Client: One side chain stands out in this target site: a tyrosine, on a surface made mostly of isoleucine, leucine, valine and phenylalanine. The target is a bacterial DUF2993 domain-containing protein.
Target sequence: MKIELSEEFLNKILPKIIKIQNVSNLRVEILENFINVKGSYLFIPFNFKLELLKISGSKISFLVEGAFSNFLPNINQKGIKFENKILEIDISQYIQDIEVRNMIIENGKVIIEL
The binder is an 89-residue minibinder with three helices.
Starting binder sequence: DERKIEKIKNVFEKFLDEKEEKEEEEEEEEDEEEEEIRKKIKKLYENLQDFLSKILEKFKGGGGGAFLLAPILSVPFPFKIFIAVAASL

Co-folded model of the target and the binder:
């Protein structure tokens, strides 16, 4: 099964997911093997780069770079771990025996193969 | 298949629009599959929003960049939701 998510679709939905947290101009730019996340939190502009590092079973890992990335707190709960600039998401919290076979980030889209 | 993914996209977009407006009373005509998809999306969305709220509350008084976690964490939300919903159907 292939899940294809375009940059256009993500930019349509992402601002709606976090609208209640005072983020404005939230948008993504999908490039070769990384995603730029841009916007403003109230009066503070941000630009983070999420570079795909690896896929292991039900887990997908990204390297997070950007201004203030060294000041982000560590978290590890509910299948989301952030530590040492590495963001790891684990889908097995919601689906038993799930395997992510591949993830392709390029040309304004993300393709997830299950 | 592609039609299943497109249906999930449409239901997710409608769900988010509904949350934004809160006044949409007319239930847009959904078949049983679309309703099942919407229920799964709602459950996952609520769990993720609760998670975000707890993270922001935990670090709200600390200052610095803790509130910037929400934009970063919001990017994997579509991935988790779509993978979980698609795999469960």
């Amino acid at each position: 099964m292939k899940i294809e998510l375009s940059e256009e679709f993500l930019n349509k939905i992402l601002p709606k997911i976090i609208k209640i947290q005072n983020v404005s101009n939230l948008r993504v730019e999908i490039l070769e093997n990384f995603i730029n996340v841009k916007g403003s939190y109230l009066f503070i502009p941000f630009n983070f780069k999420l570079e795909l590092l690896k896929i292991s079973g039900s887990k997908i890992s990204f390297l997070v770079e950007g201004a203030f990335s060294n000041f982000l707190p560590n978290i590890n709960q509910k299948g989301i771990k952030f530590e040492n600039k590495i963001l790891e998401i684990d889908i097995s919290q919601y689906i038993q025996d799930i395997e992510v076979r591949n993830m392709i980030i390029e040309n304004g889209k993300v393709i997830i193969e299950l | 298949d592609e039609r299943k993914i497109e249906k999930i996209k449409n239901v997710f977009e409608k769900f988010l629009d509904e949350k934004e407006e809160k006044e949409e009373e007319e239930e847009e005509e959904e078949d049983e599959e679309e309703e099942e998809i919407r229920k799964k999306i709602k459950k996952l969305y609520e769990n993720l929003q609760d998670f975000l709220s707890k993270i922001l509350e935990k670090f709200k008084g600390g200052g610095g960049g803790a509130f910037l976690l929400a934009p970063i964490l919001s990017v994997p939300f579509p991935f988790k939701i779509f993978i979980a919903v698609a795999a469960s159907l």
The tyrosine is target Tyr41. What meets it, and what surrounds it?

Consultant: Binder Phe67, near the beginning of helix 3, lies against it. The rest of helix 3 runs through a greasy groove, with binder Phe79 among target Leu5, Ile35, Phe62, Met103, Val110 and Ile112. Helix 1 adds charge pairing at the rim: binder Glu13 with target Lys12, and binder Asp17 with target Lys16. Everything here, structures and outcomes alike, is a prediction model's opinion of the interface; nothing was measured at the bench.

Client: Then I'll take the edits in order, each judged against the incumbent, the best design so far. At first that is the starting design. Is Glu13→Leu/Leu69→Ala harmful or helpful to the complex?

Consultant: Harmful, by a large margin in the prediction, so the incumbent stays. Glu13 forms a salt bridge with target Lys12, and Leu69 on helix 3 fills space beside target Leu72, Pro73 and Phe82. With both edits, the model finds no pose it trusts. Leucine cannot pair with a lysine's charge and alanine fills less space, so either loss could contribute; the pair doesn't separate them.

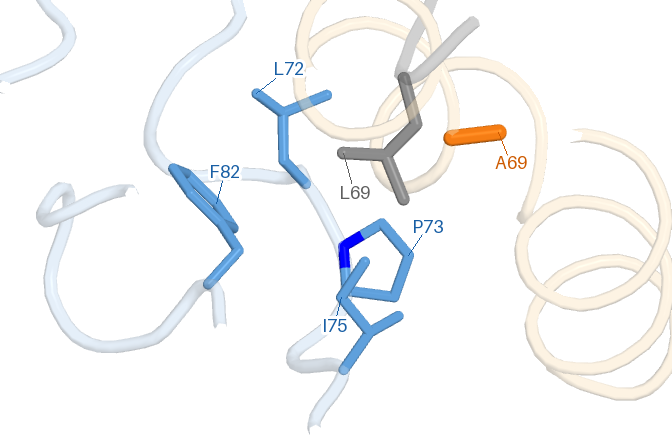
Leu69→Ala near target Leu72, Pro73, Ile75 and Phe82, with the old side chain gray, the new one orange and the target's residues blue. Here and below, any dashes link polar atoms that lie close in one sampled model; the text counts only contacts that most of the models share.

Client: What is the expected effect of Phe67→Ser/Ala86→Glu on binding?

Consultant: Expected to diminish it greatly, and the incumbent is unchanged. Phe67 covers target Tyr41, while Ala86, near the end of helix 3, rests on target Ile3. The edited design has no reliable predicted placement. Serine is small and polar where an aromatic ring was, and glutamate brings a charge to an isoleucine. Both plausibly hurt, but their shares are unknown.

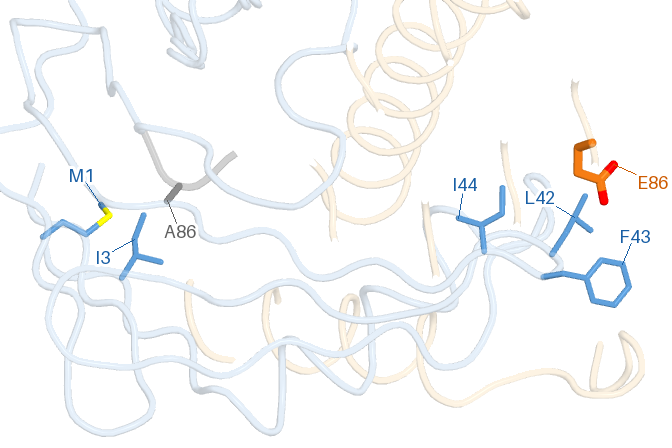
Ala86→Glu near target Met1, Ile3, Leu42, Phe43 and Ile44.

Client: Is the Ser74→Trp/Ala86→Arg design a stronger binder?

Consultant: No, it is predicted to be much weaker, and the incumbent holds. Ser74 sits midway along helix 3 against target Ile18, and Ala86 again meets target Ile3. No dependable pose comes back. Tryptophan is far bulkier than serine, and arginine is both large and charged beside a greasy residue. Crowding and a poorly placed charge are reasonable suspects, though the pair can't say which matters more.

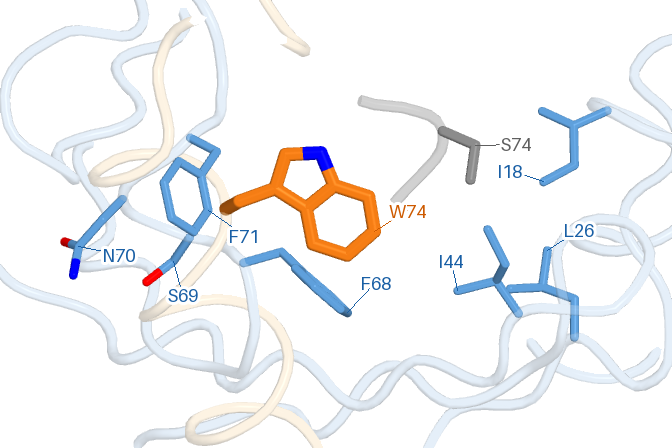
Ser74→Trp near target Ile18, Leu26, Ile44, Phe68, Ser69, Asn70 and Phe71.

Client: Does Ile5→Val/Leu16→Phe gain or lose affinity compared with the incumbent?

Consultant: It loses affinity in the prediction, again by a wide margin, and is not kept. Both positions are on helix 1: Ile5 touches target Ile3, and Leu16 nestles against target Ile13, Lys16 and Ile17. All the side chains involved are hydrophobic, before and after, yet confidence in the pose disappears. The old contacts don't explain so large a drop.

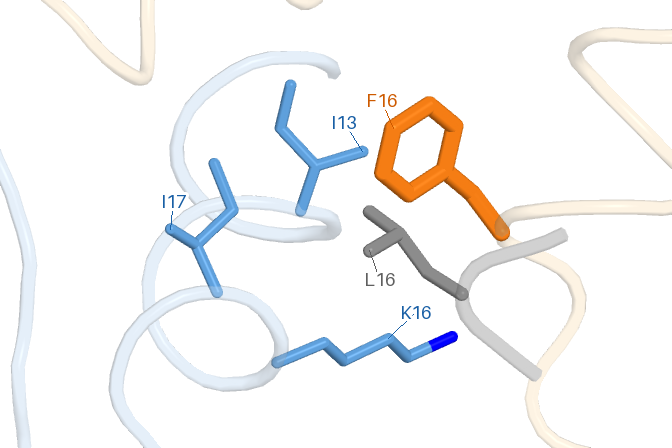
Leu16→Phe near target Ile13, Lys16 and Ile17.

Client: What is Phe67→Lys, alone this time, likely to do to binding?

Consultant: Likely diminish it, and strongly, according to the model. The incumbent still stands. Phe67 offers target Tyr41 an aromatic partner; lysine replaces the ring with a flexible, charged chain, and the model no longer settles on a binding pose. Losing the ring may contribute, but one lost contact seems a thin explanation for a drop this size.

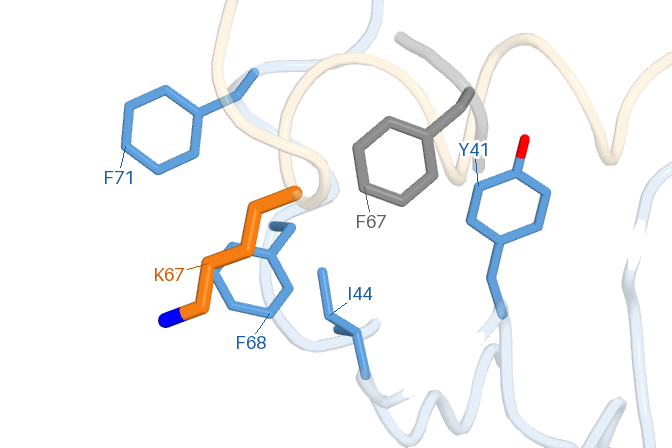
Phe67→Lys near target Tyr41, Ile44, Phe68 and Phe71.

Client: Is Leu16→Gln/Glu20→Tyr harmful or helpful?

Consultant: Harmful, and heavily so as predicted; the incumbent remains. Leu16 buries its greasy side chain against target Ile13, Lys16 and Ile17. One turn on, Glu20 only grazes target Lys16 and Lys19. The edited pair yields no trustworthy pose. Glutamine is polar where isoleucines favor a hydrophobic partner, and tyrosine removes a negative charge near two lysines. Either could matter.

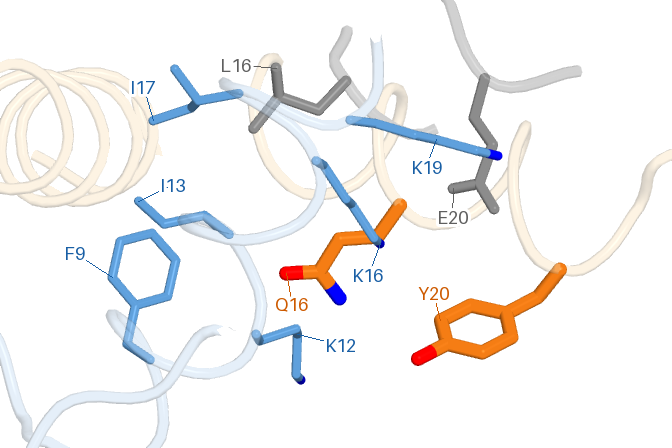
Leu16→Gln and Glu20→Tyr near target Phe9, Lys12, Ile13, Lys16, Ile17 and Lys19.

Client: What is the expected effect of Lys54→Asn/Gly65→Phe?

Consultant: Expected to enhance binding, a plain improvement, so both edits carry forward. Lys54, on helix 2, sits near target Lys78, charge facing like charge. Asn54 ends that clash without making a lasting contact of its own. Gly65, where the glycine run meets helix 3, had only a faint touch on target Leu72; Phe65 lies against target Phe68 and Phe71. Less repulsion and more hydrophobic contact both fit the gain, but the edits came together. Elsewhere, binder Leu73 lets go of target Ile75, and Ala84 of Tyr94.

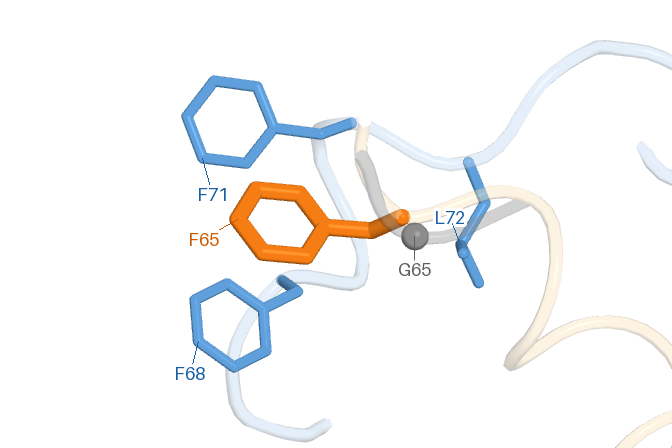
Gly65→Phe near target Phe68, Phe71 and Leu72.

Client: With Asn54 and Phe65 now in the incumbent, is the Phe67→His/Ser88→Thr design a stronger binder?

Consultant: No, it is predicted to be far weaker, and the incumbent is kept. Phe67 still covers target Tyr41, and Ser88, at the C-terminal end, merely brushes target Ile95. After the edits the model can't place the binder with confidence. Histidine keeps a ring but is more polar than phenylalanine, which may suit this spot less well. Thr88 is a modest change, yet it can't be excluded as a cause.

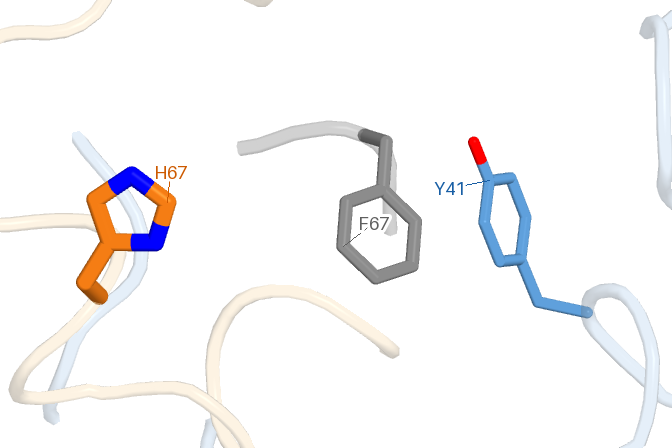
Phe67→His near target Tyr41.

Client: Does Lys80→Val gain or lose affinity?

Consultant: It gains affinity, by the model's estimate, and Val80 joins the incumbent. Position 80 is in the second half of helix 3. Lys80's side chain hydrogen-bonds to the backbone of target Lys78 and lies along target Ile89, Ile91 and Tyr94. Valine gives up that bond and Ile89 but keeps Ile91 and Tyr94, and binder Leu48 now reaches Tyr94 too. The likely reason is that an uncharged, greasy side chain suits these neighbors better than a lysine, even at the price of a hydrogen bond.

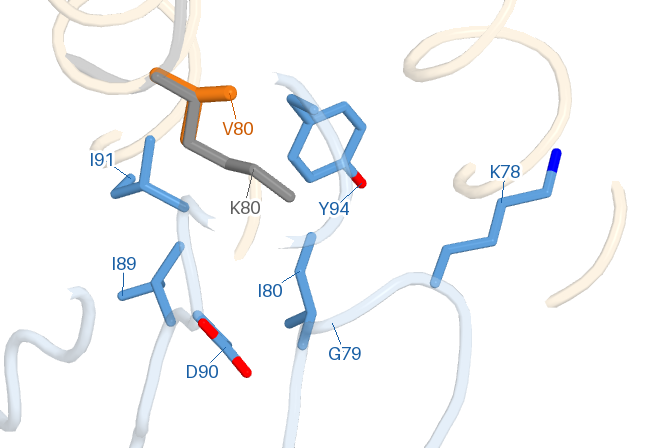
Lys80→Val near target Lys78, Gly79, Ile80, Ile89, Asp90, Ile91 and Tyr94.

Client: What is Phe59→Trp/Ala87→Thr likely to do to binding?

Consultant: Likely diminish it, a clear but not drastic predicted loss, so neither edit is kept. Phe59, at the end of helix 2, touches target Pro73 and Ile75; Trp59 keeps only Pro73. Ala87, late in helix 3, skims target Ile95, Ile98 and Leu114, while Thr87 makes firmer contact with Ile98. Binder Phe77 also picks up target Ile18. The larger tryptophan may fit less well beside Ile75, but threonine's part is not isolated.

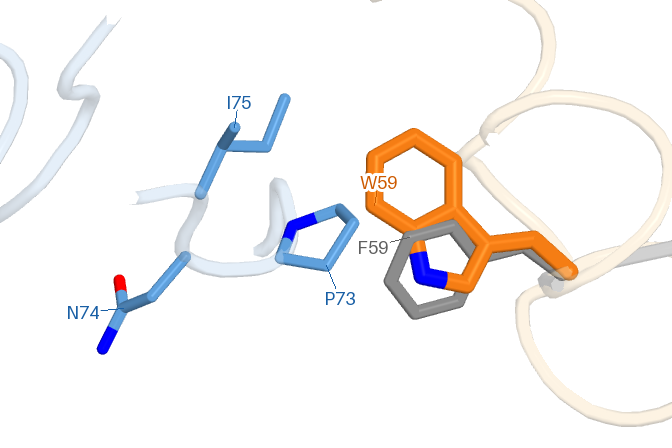
Phe59→Trp near target Pro73, Asn74 and Ile75.

Client: Is Phe51→Leu/Leu68→Ile harmful or helpful?

Consultant: Neither; the prediction is roughly neutral, and the incumbent stays. On helix 2, Phe51 spans target Ile75, Gln77, Lys78 and Ile80, and Leu51 keeps Gln77 and Ile80. On helix 3, Leu68 meets target Phe46 and Phe48, and Ile68 keeps Phe48. Binder Ala66 also leaves target Pro73. Some contact goes, but the replacements are still hydrophobic, which may be why the pair is tolerated.

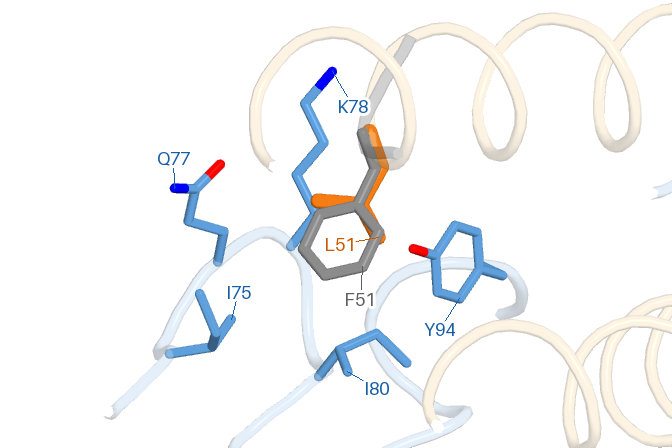
Phe51→Leu near target Ile75, Gln77, Lys78, Ile80 and Tyr94.

Client: What is the expected effect of Phe59→Met?

Consultant: Expected to have essentially no effect, so the incumbent keeps Phe59. Methionine holds on to both target Pro73 and Ile75, and binder Phe77 gains target Ile18. A long, flexible hydrophobic chain apparently covers this patch about as well as the phenylalanine ring does.

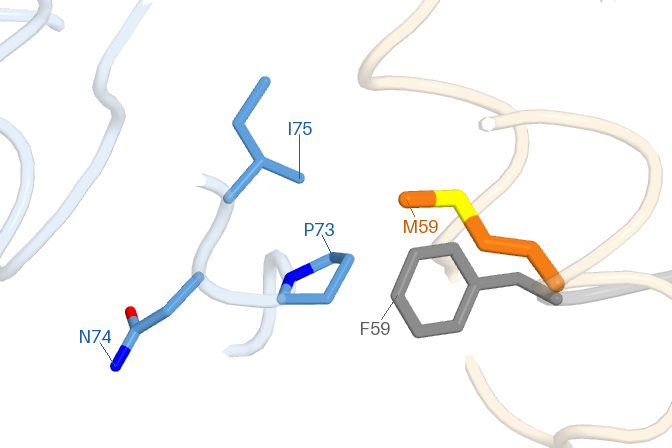
Phe59→Met near target Pro73, Asn74 and Ile75.

Client: Is the Phe67→Glu/Ile72→Val design a stronger binder?

Consultant: No, it is predicted to bind about as well, and the incumbent is unchanged. Glu67 stays against target Tyr41 and adds a hydrogen bond to it, which may offset the lost ring. Val72, further along helix 3, retains Ile72's contacts with target Phe48 and Val64. Around them, binder Leu68 gains Tyr41, Pro71 gains Val23 and Phe77 gains Ile18, while Val75 loses Val37.

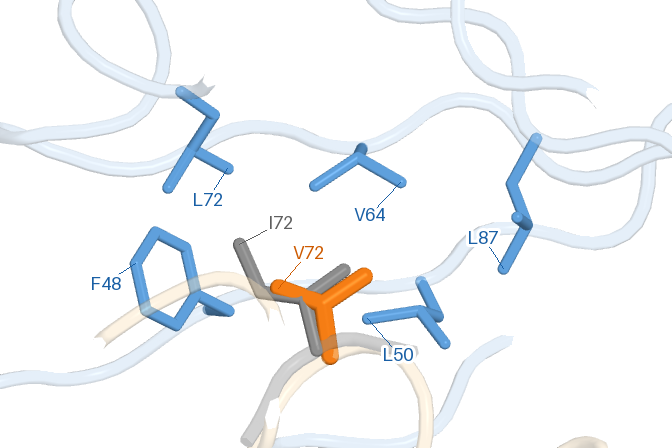
Ile72→Val near target Phe48, Leu50, Val64, Leu72 and Leu87.

Client: Does Leu44→Trp gain or lose affinity?

Consultant: It loses affinity in the prediction, to a plain degree, and is dropped. Leu44, on helix 2, rests on target Tyr94, and Trp44 does too. The losses are nearby and beyond: binder Leu48 comes off Tyr94, Phe51 off Ile75 and Pro78 off Ile17. The bulkier side chain probably disturbs its surroundings without adding a new partner.

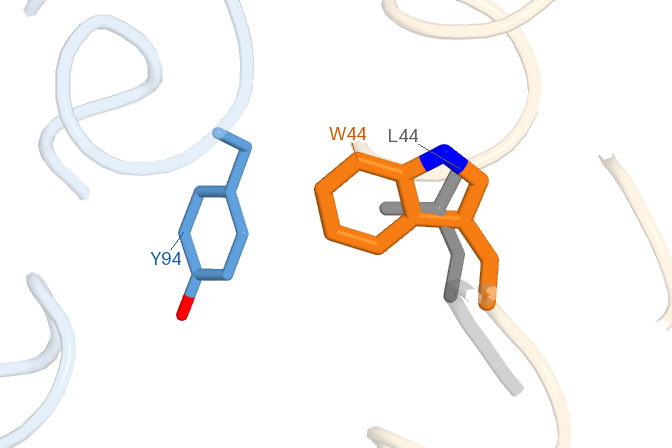
Leu44→Trp near target Tyr94.

Client: What is Phe77→Leu/Ile83→Tyr likely to do?

Consultant: Likely diminish binding, and the predicted drop is large; the incumbent stays. Both positions are on helix 3. Phe77 touches target Ile17, whereas Leu77 has only weak contact with Ile18 and Ile80. Tyr83 keeps Ile83's partners, target Ile91, Ile98, Ile112 and Leu114, and adds Val100. Binder Ala87 gains Ile98, and Pro78 loses Leu14. Tyrosine's polar hydroxyl among so many greasy residues is one possible cost, but the contacts alone don't account for the size of the fall.

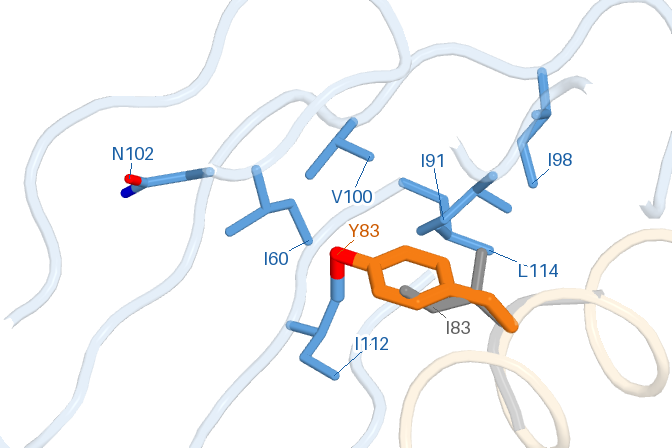
Ile83→Tyr near target Ile60, Ile91, Ile98, Val100, Asn102, Ile112 and Leu114.

Client: Is Pro71→Ile/Ala84→Val harmful or helpful?

Consultant: Helpful, a plain predicted improvement, and both edits enter the incumbent. Pro71, on helix 3, contacts target Ile20 and Phe46; Ile71 keeps them and adds Val23 and Phe48. Val84 stays on target Ile95, as Ala84 was. Nearby, binder Phe67 gains Phe46, Leu73 gains Ile80, and Phe65 trades Phe71 for Leu72. In return, Leu48 loses Tyr94 and Ala66 loses Pro73. Greater hydrophobic contact around Ile71 is the likeliest reason, though Val84 may share in it.

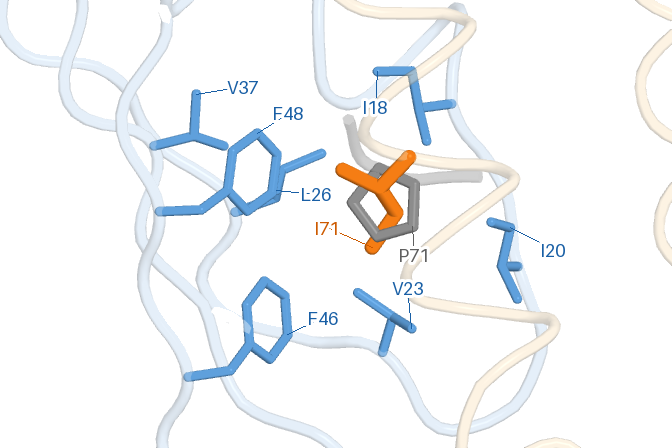
Pro71→Ile near target Ile18, Ile20, Val23, Leu26, Val37, Phe46 and Phe48.

Client: What is the expected effect of Phe67→Lys/Leu68→Met on this newer incumbent?

Consultant: Expected to have no real effect, so the incumbent stands. Phe67 now touches target Tyr41 and Phe46; Lys67 keeps Tyr41 and swaps Phe46 for Ile20 and Gln21. Met68 keeps target Phe46 but gives up Ala67, and binder Val75 loses Phe48 and Leu50. Lysine at 67 was very costly alone in the starting design, so its effect seems to depend on the surrounding sequence. Whether Met68 or the earlier edits make the difference is unresolved.

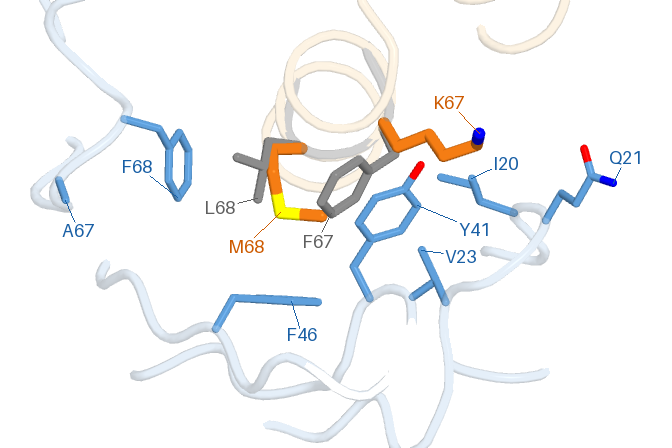
Phe67→Lys and Leu68→Met near target Ile20, Gln21, Val23, Tyr41, Phe46, Ala67 and Phe68.

Client: Is the Pro78→Ile design a stronger binder?

Consultant: No, it is predicted to bind about equally well, and Pro78 stays. This helix 3 proline sits among target Leu10, Ile13, Leu14 and Ile17; isoleucine keeps all but Leu14. Other contacts shuffle: binder Phe65 returns to Phe71 from Leu72, Leu68 gains Phe48 and Ile72 gains Leu50, while Ile55 loses Ile75 and Phe67 loses Phe46. One hydrophobic residue replaces another, with gains and losses that seem to balance.

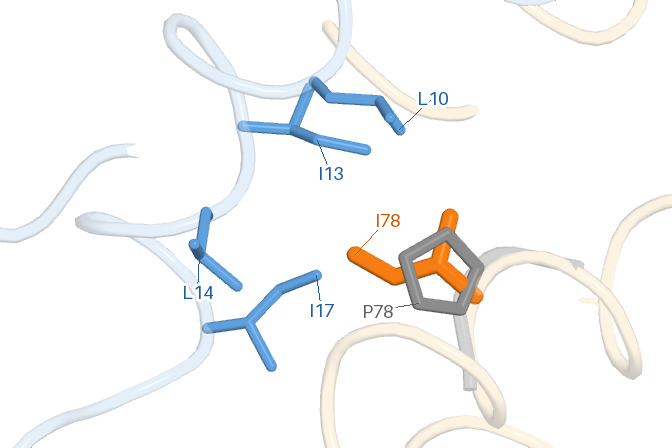
Pro78→Ile near target Leu10, Ile13, Leu14 and Ile17.

Client: Does Phe12→Tyr/Phe51→Met gain or lose affinity?

Consultant: It loses affinity, by a large predicted margin, and the incumbent is retained. Tyr12, on helix 1, keeps Phe12's contacts with target Ile13 and Ile17. Met51 keeps Gln77 and Ile80 but drops Ile75 and Lys78. The backbone of binder Asn47 gains a hydrogen bond to Lys78, Ile71 gains Ile18 and Val84 gains Tyr94. Against that, Glu13 no longer lies along Lys12, Phe59 leaves Ile75 and Leu73 leaves Phe82. Leu51 lost the same two contacts in a neutral pair, so tyrosine's added polarity beside isoleucines may matter more, but that is only a guess.

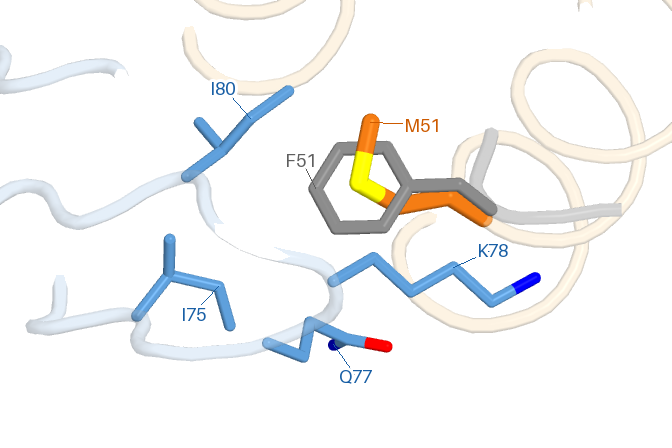
Phe51→Met near target Ile75, Gln77, Lys78 and Ile80.

Client: Which design ends up best?

Consultant: The incumbent carrying Lys54→Asn, Gly65→Phe, Pro71→Ile, Lys80→Val and Ala84→Val. It is predicted to be far better than the starting design, with a confidently modelled interface.
Final binder sequence: DERKIEKIKNVFEKFLDEKEEKEEEEEEEEDEEEEEIRKKIKKLYENLQDFLSNILEKFKGGGGFAFLLAIILSVPFPFVIFIVVAASL

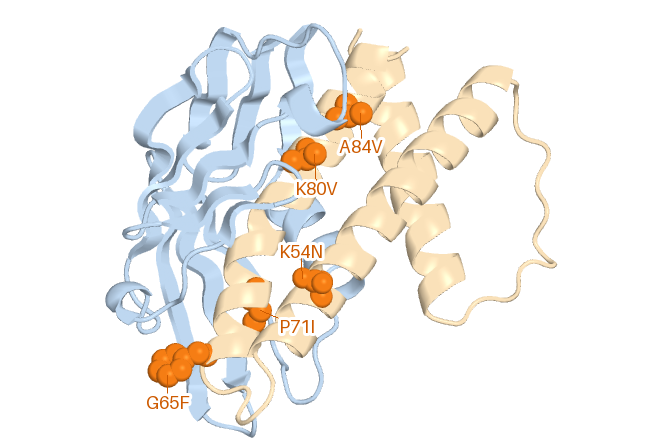
The whole final complex, with the target pale blue, the binder pale orange and the side chains that differ from the start shown as orange spheres.

Client: So what does this target want from a binder?

Consultant: The predictions favor a greasy helix 3 set into the groove. Leu69, Ile71, Ile72, Val75, Phe79, Phe82 and Ile83 carry much of that contact and call for hydrophobic side chains that fit. Position 80 has the clearest lesson, since it was tested alone: valine is favored over lysine beside target Ile91 and Tyr94. Phe65 and Ile71 also look useful, though each arrived with a partner edit.

On helix 1, hydrophobic Ile5, Phe12 and Leu16 sit beside acidic Glu13 and Asp17, which suit target Lys12 and Lys16. Lys9 and Gln49 add side-chain hydrogen bonds to the target's backbone, at Glu4 and Ile17.

Some positions are forgiving. Methionine serves as well as phenylalanine at 59, and isoleucine as well as proline at 78. Position 67 depends on context: serine, histidine and a lone lysine went with large losses, yet glutamate and a later lysine, each with a partner edit, were neutral.

As for what to avoid, tryptophan at 44 is disfavored on its own evidence. Charged residues at 86, glutamine or phenylalanine at 16, and tryptophan at 59 or 74 appeared only in losing pairs, so caution there is sensible but unproven. A lysine facing target Lys78 is also best avoided on charge grounds, though its removal was never tested alone.